Researcher: The target is a Nitrosopumilus output domain-containing protein from Nitrosarchaeum, possibly a single domain of it, with this sequence: MRDFESGQSQKKYQDTISQTIETSLIDLYGINGYKSIIQAMMKECDKSEKEITGNYELFSSMIQRIFGKIGDSKILEPIKMEINKIQDINMISQT

The starting binder is a nanobody (VHH): DVQLQESGGGSVQAGGSLTLSCTASGLGISFYNMGWYRQAPGKERELIATIYLNVLTEYKDSVQGRFIITRDNTGDNTKSTVTLQMNRLKPEDTAVYYCNTRSWRTGTETWGQGTRVTVSS

How does it sit on the target?

Modeller: All structures and binding effects here are computed, with no experimental measurement behind them. Numbering runs sequentially along each chain, without an antibody scheme.

The nanobody lies against a helical surface. Its CDR2 residues Y52, L53, V55 and L56 cover a largely hydrophobic patch that includes target Y29, I37, I66, F67, I70 and I75. In CDR1, F31 rests against target A40 and K43, while N33 hydrogen-bonds to the backbone of target I66. In CDR3, W104 lies across target A40, E44, M62, R65 and I66, and R105 forms a salt bridge with target E44.

Researcher: What does Y52F+L56F in CDR2 do?

Modeller: It is predicted to weaken binding, so the starting design remains the incumbent, the best so far. F52 keeps the tyrosine's contacts with target F67 and I70, and F56 adds target I70 to the leucine's partners. Nearby, binder L53 shifts from target A40 to F67, which binder V55 loses. The larger ring at 56 may disturb its neighbours, but this design cannot separate the substitutions.

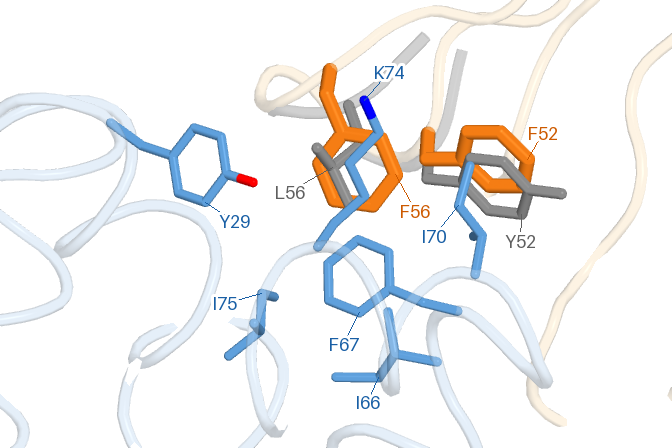
Y52F+L56F near target Y29, F67 and I70, with old side chains gray, new ones orange and target residues blue. Each close-up shows one of several predicted models, with close polar atoms joined by dashes; some don't hold up in repeat predictions, and the text doesn't count them.

Researcher: And G28D in CDR1?

Modeller: This substitution is predicted to stabilize the complex. Glycine has no steady contact with the target, whereas aspartate lies against target K43 and forms a salt bridge with it. Pairing opposite charges there probably explains the gain. G28D is carried forward in the new incumbent.

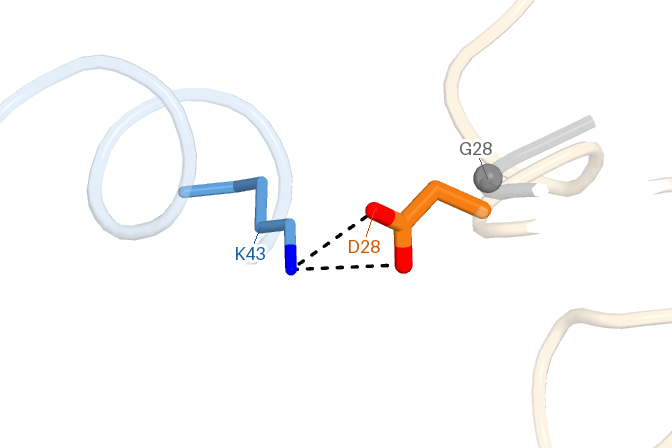
G28D beside target K43.

Researcher: What about adding N33H+Y52F, in CDR1 and CDR2?

Modeller: The pair is predicted to strengthen binding, and the incumbent becomes G28D+N33H+Y52F. H33 preserves the hydrogen bond to the backbone of target I66 and also lays its ring against that residue. F52 still meets target F67 and I70. Elsewhere, binder N54 gains a hydrogen bond to target S36, and binder S30 replaces F31 against target A40. The histidine's extra packing is a plausible cause, though this design alone cannot assign the credit.

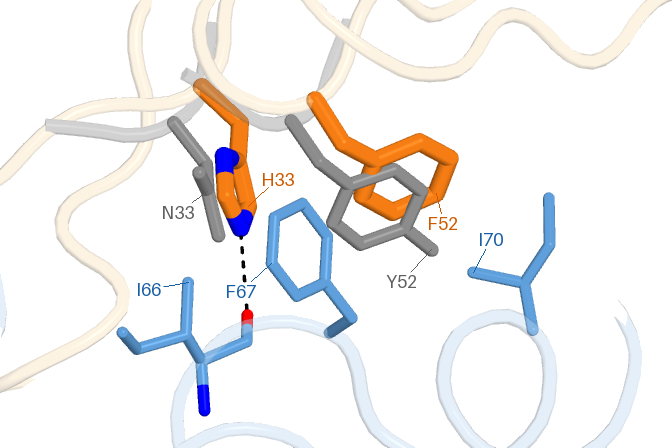
N33H+Y52F with target I66, F67 and I70.

Researcher: How does N54D in CDR2 compare with that?

Modeller: Predicted binding is about the same, so the incumbent stays. Aspartate hydrogen-bonds to target S36 as asparagine does, and its charge appears to add nothing.

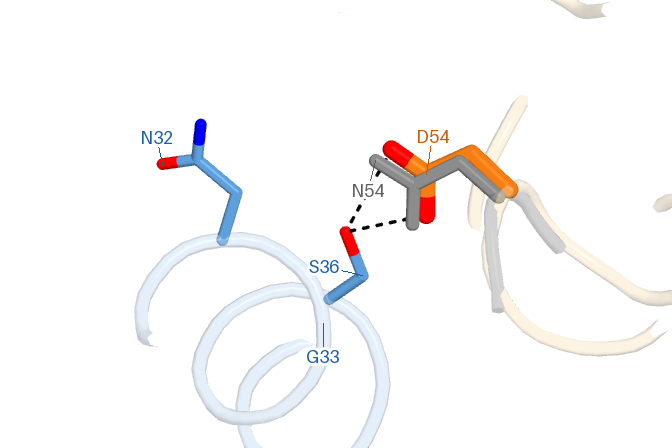
N54D near target N32, G33 and S36.

Researcher: L56I, in the same loop?

Modeller: The modelled complex is about as stable as before, and L56 is retained. Isoleucine touches the same target residues, Y29, F67, I70, K74 and I75, with some contacts exchanged elsewhere. This site seems to accept a differently branched hydrophobic side chain of equal size.

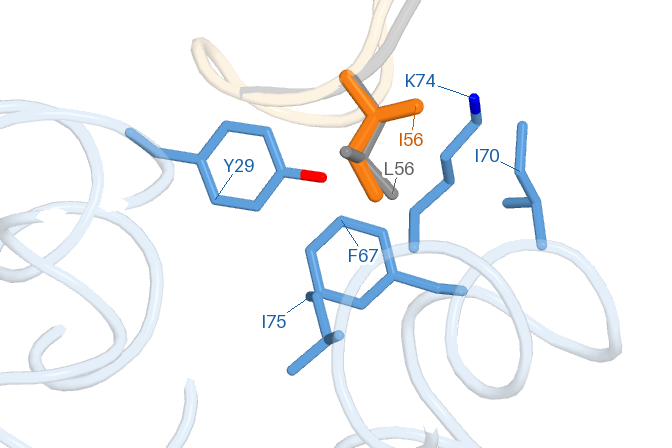
L56I among target Y29, F67, I70, K74 and I75.

Researcher: What happens with R105S in CDR3?

Modeller: It leaves predicted binding essentially unchanged and is not kept. Arginine forms a salt bridge with target E44 but also sits near the positive charge of target R65. Serine instead hydrogen-bonds to E44 and makes a backbone hydrogen bond with R65. Those bonds and the relief of repulsion may offset the lost bridge.

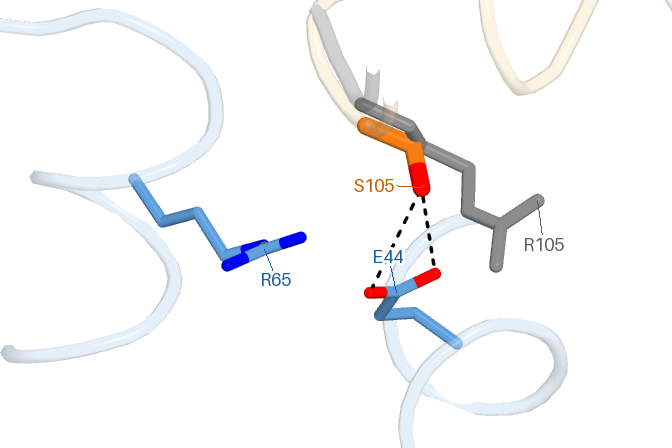
R105S with target E44 and R65.

Researcher: Suppose F52Y restores the original tyrosine in CDR2.

Modeller: No appreciable change in binding is predicted, and F52 stays. Either ring meets target F67 and I70, so the hydroxyl seems unimportant. This points to N33H as the source of the gain from N33H+Y52F. It also suggests, though in a different background, that L56F is the harmful part of Y52F+L56F.

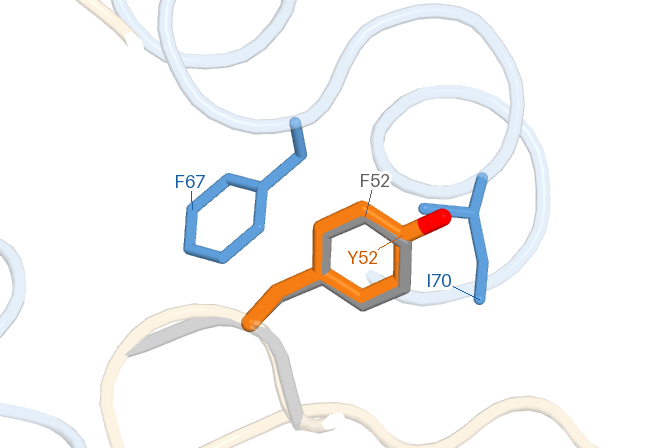
F52Y beside target F67 and I70.

Researcher: And R105S+T108V, both in CDR3?

Modeller: The design is level with the incumbent in predicted stability, so neither is adopted. Here S105 only grazes target E44 and R65, and position 108 has no steady target contact as threonine or valine. Other contacts shift too, but the salt bridge from R105 looks dispensable even without replacement hydrogen bonds.

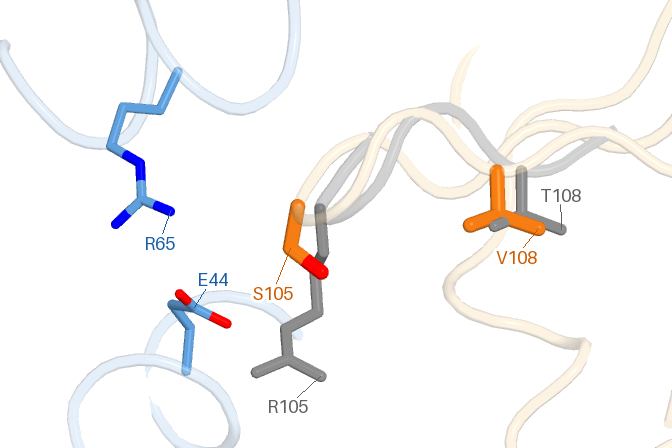
R105S+T108V, with target E44 and R65.

Researcher: What about S103N in that loop?

Modeller: It is predicted to have little effect on binding, and S103 remains. Neither serine nor asparagine engages the target steadily, which fits the result. Binder L53 loses its contact with target I37 at no evident cost.

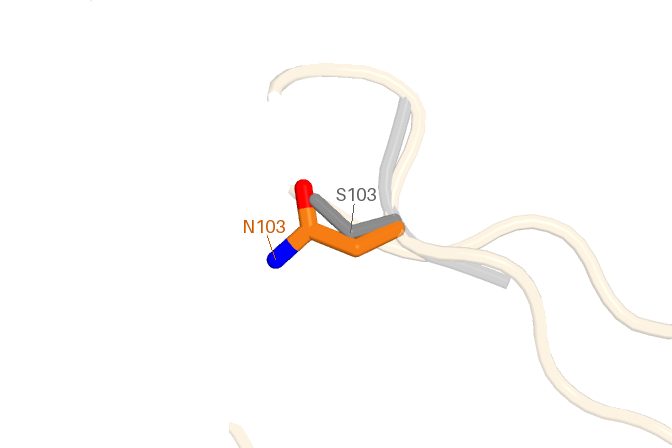
S103N, with no target residue near enough to be drawn.

Researcher: How does L53M in CDR2 fare?

Modeller: It is predicted to destabilize the complex, so the incumbent stands. Leucine sits against target I37, I66 and F67. Methionine keeps I66 and F67 but trades I37 for the polar S36. Binder W104 also loses target M62 and R65, and binder S30 loses target A40. The longer, more flexible chain may fit less snugly and unsettle the other loops.

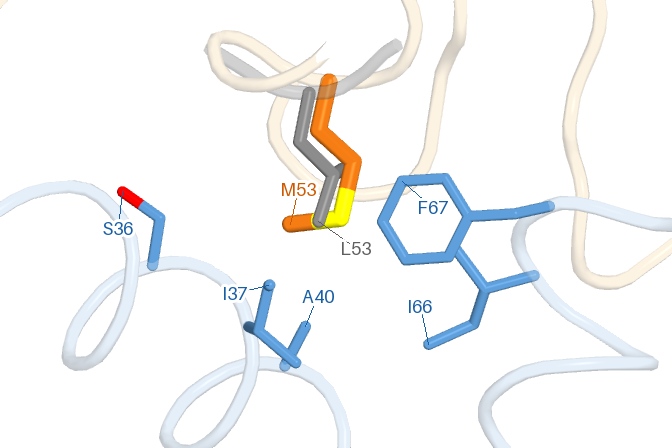
L53M among target S36, I37, A40, I66 and F67.

Researcher: S30N in CDR1?

Modeller: Computed binding hardly moves, and S30 stays. Serine touches target A40 and hydrogen-bonds to K43, while asparagine merely brushes target S36, Q39 and A40. The serine's contacts therefore seem to contribute little.

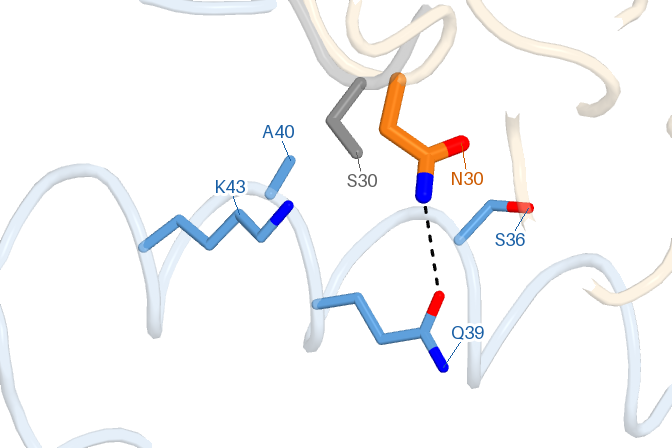
S30N near target S36, Q39, A40 and K43.

Researcher: What does L53I+L56E in CDR2 do?

Modeller: The pair is predicted to weaken binding greatly and is dropped. In the incumbent, these leucines cover target Y29, I37, I66, F67, I70, K74 and I75. The variant cannot be placed reliably on the target, so its contacts are unknown. Putting a charged glutamate against that mostly nonpolar surface is a likely problem, despite the nearby K74, but the altered branching at 53 could also contribute.

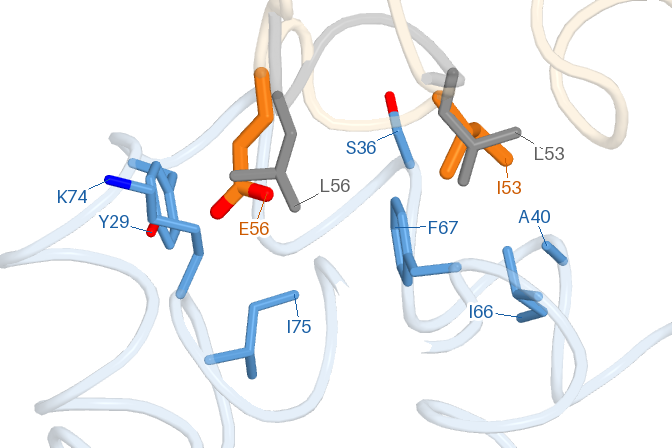
L53I+L56E laid onto the incumbent's pose, near target Y29, I66, F67, K74 and I75.

Researcher: And S30P+F52Y, across CDR1 and CDR2?

Modeller: Predicted stability is much the same, leaving the incumbent in place. Proline gives up the serine's hydrogen bond to target K43 and rests against target Q39 and A40. Y52 keeps the contacts with target F67 and I70. Both agree with the tolerance already seen at these positions.

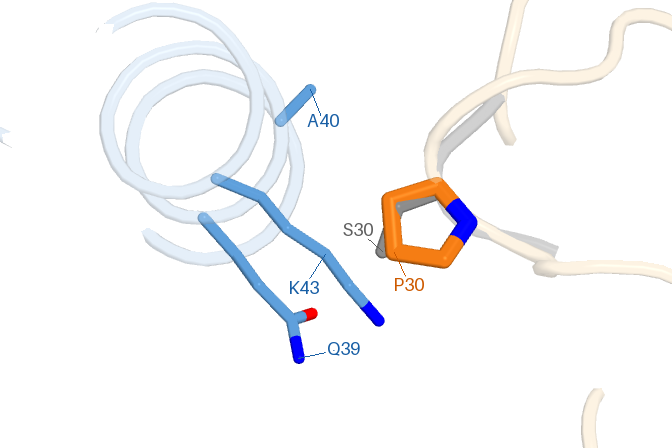
S30P beside target Q39, A40 and K43.

Researcher: What about D28E in CDR1?

Modeller: It is predicted neither to strengthen nor to weaken binding appreciably, so D28 stays. Glutamate preserves the salt bridge with target K43 and adds some packing against it. The negative charge seems to matter more than the length of the chain carrying it.

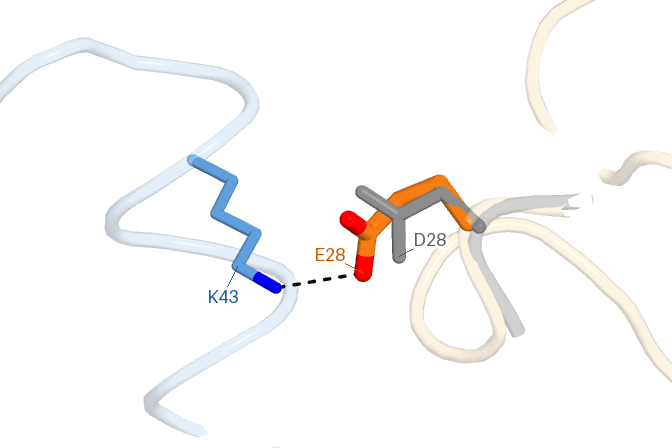
D28E beside target K43.

Researcher: How about F52L in CDR2?

Modeller: Expected binding is similar, and the incumbent is unchanged. Leucine keeps contact with target F67 but loses target I70. Apparently neither an aromatic ring nor the reach to I70 is essential at this position.

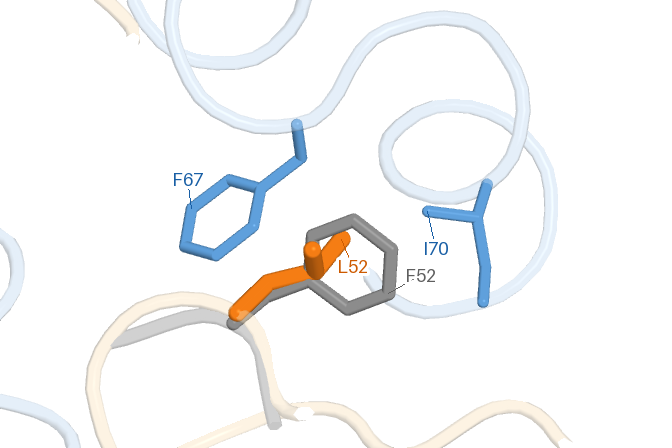
F52L with target F67 and I70.

Researcher: And F52I?

Modeller: That is predicted to destabilize the complex severely, so F52 remains. Like leucine, isoleucine keeps target F67 and loses I70, so its own contacts do not explain the difference. Elsewhere, binder W104 loses target M62 and binder S30 loses target A40. Isoleucine branches at the beta carbon, next to the backbone, which may alter how the loop settles.

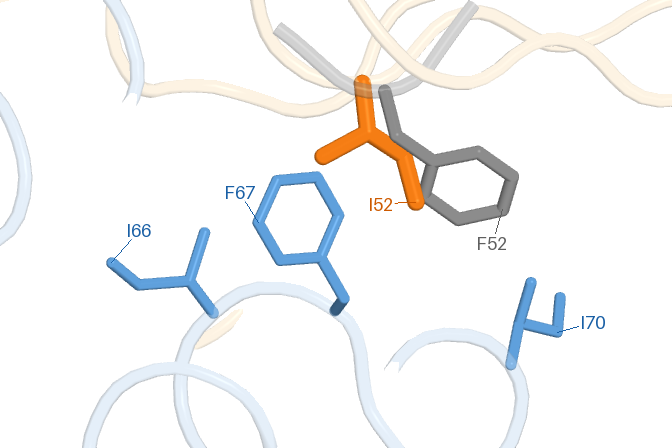
F52I near target I66, F67 and I70.

Researcher: What comes of F31W+N54F, in CDR1 and CDR2?

Modeller: Together they are predicted to weaken binding, and neither is kept. F31 lies against target K43, but W31 finds no steady contact. F54 cannot make the asparagine's hydrogen bond to target S36 and only skims it. Binder L53 also loses target I37, and binder W104 loses target M62. The bigger rings may fit poorly, though either could be responsible.

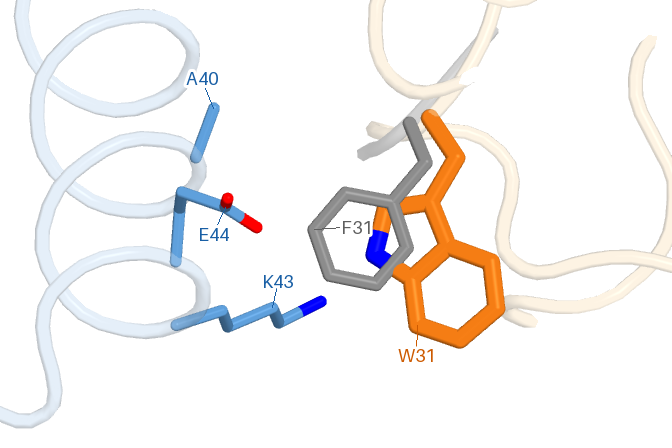
F31W near target A40, K43 and E44.

Researcher: L53G in CDR2?

Modeller: A large loss of binding is predicted, and L53 is retained. With no side chain, glycine gives up the leucine's contacts with target I37, I66 and F67. The hydrogen bond from binder N54 to target S36 and the contact of binder W104 with target M62 also disappear. Glycine probably leaves a gap in the hydrophobic interface and loosens the loop.

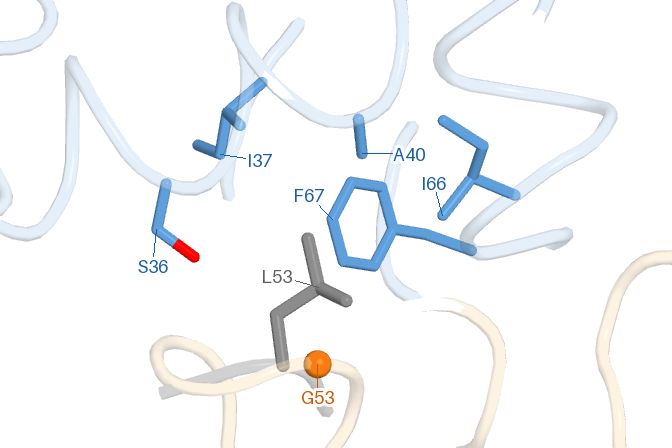
L53G with target S36, I37, A40, I66 and F67.

Researcher: What does L56Q do in that loop?

Modeller: It is predicted to destabilize the complex sharply, and the incumbent holds. Leucine nestles among target Y29, F67, I70, K74 and I75, whereas the glutamine design has no trustworthy bound arrangement. Burying a polar amide there is probably costly. This also makes L56E a plausible cause of the loss with L53I+L56E, without clearing L53I.

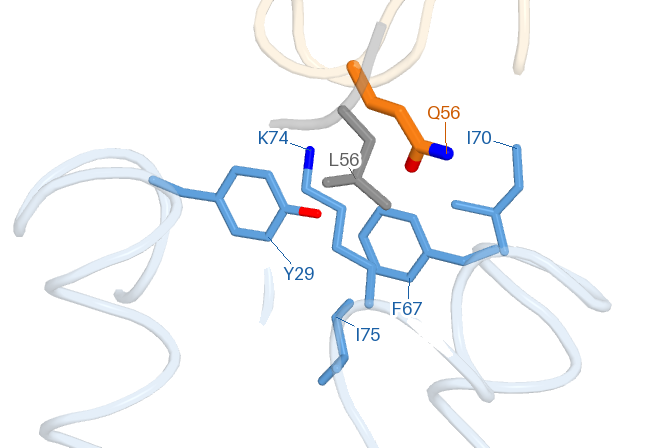
L56Q with target Y29, F67, I70, K74 and I75.

Researcher: Which design is best overall?

Modeller: G28D+N33H+Y52F, which has a confidently modelled interface and is predicted to bind far more strongly than the starting design. Its sequence is: DVQLQESGGGSVQAGGSLTLSCTASGLDISFYHMGWYRQAPGKERELIATIFLNVLTEYKDSVQGRFIITRDNTGDNTKSTVTLQMNRLKPEDTAVYYCNTRSWRTGTETWGQGTRVTVSS

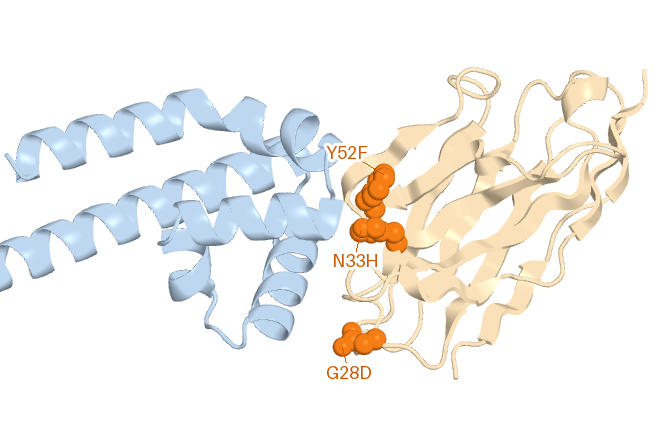
The whole final complex, with the target pale blue, the binder pale orange and the side chains of G28D+N33H+Y52F as orange spheres.

Researcher: So what does this target want from a binder?

Modeller: The predictions favor a closely fitted hydrophobic CDR2 over the patch around target F67. That means leucine at binder position 53, leucine or isoleucine at 56, and phenylalanine, tyrosine or leucine at 52. Binder V55 and W104 also make broad contacts, though no substitution tests them.

Around that core, they favor aspartate or glutamate at binder position 28 to pair with target K43, and histidine at 33 to combine packing and a backbone hydrogen bond at target I66. Binder positions 30, 103, 105 and 108 tolerate the substitutions tried, and 54 accepts asparagine or aspartate.

They disfavor glycine or methionine at 53, isoleucine at 52, and glutamine at 56, where glutamate and phenylalanine are also suspect. Larger rings at 31 and 54 together are unfavorable too. Hydrophobicity alone does not appear sufficient on this surface, because predicted binding also depends on the length and branching of each side chain.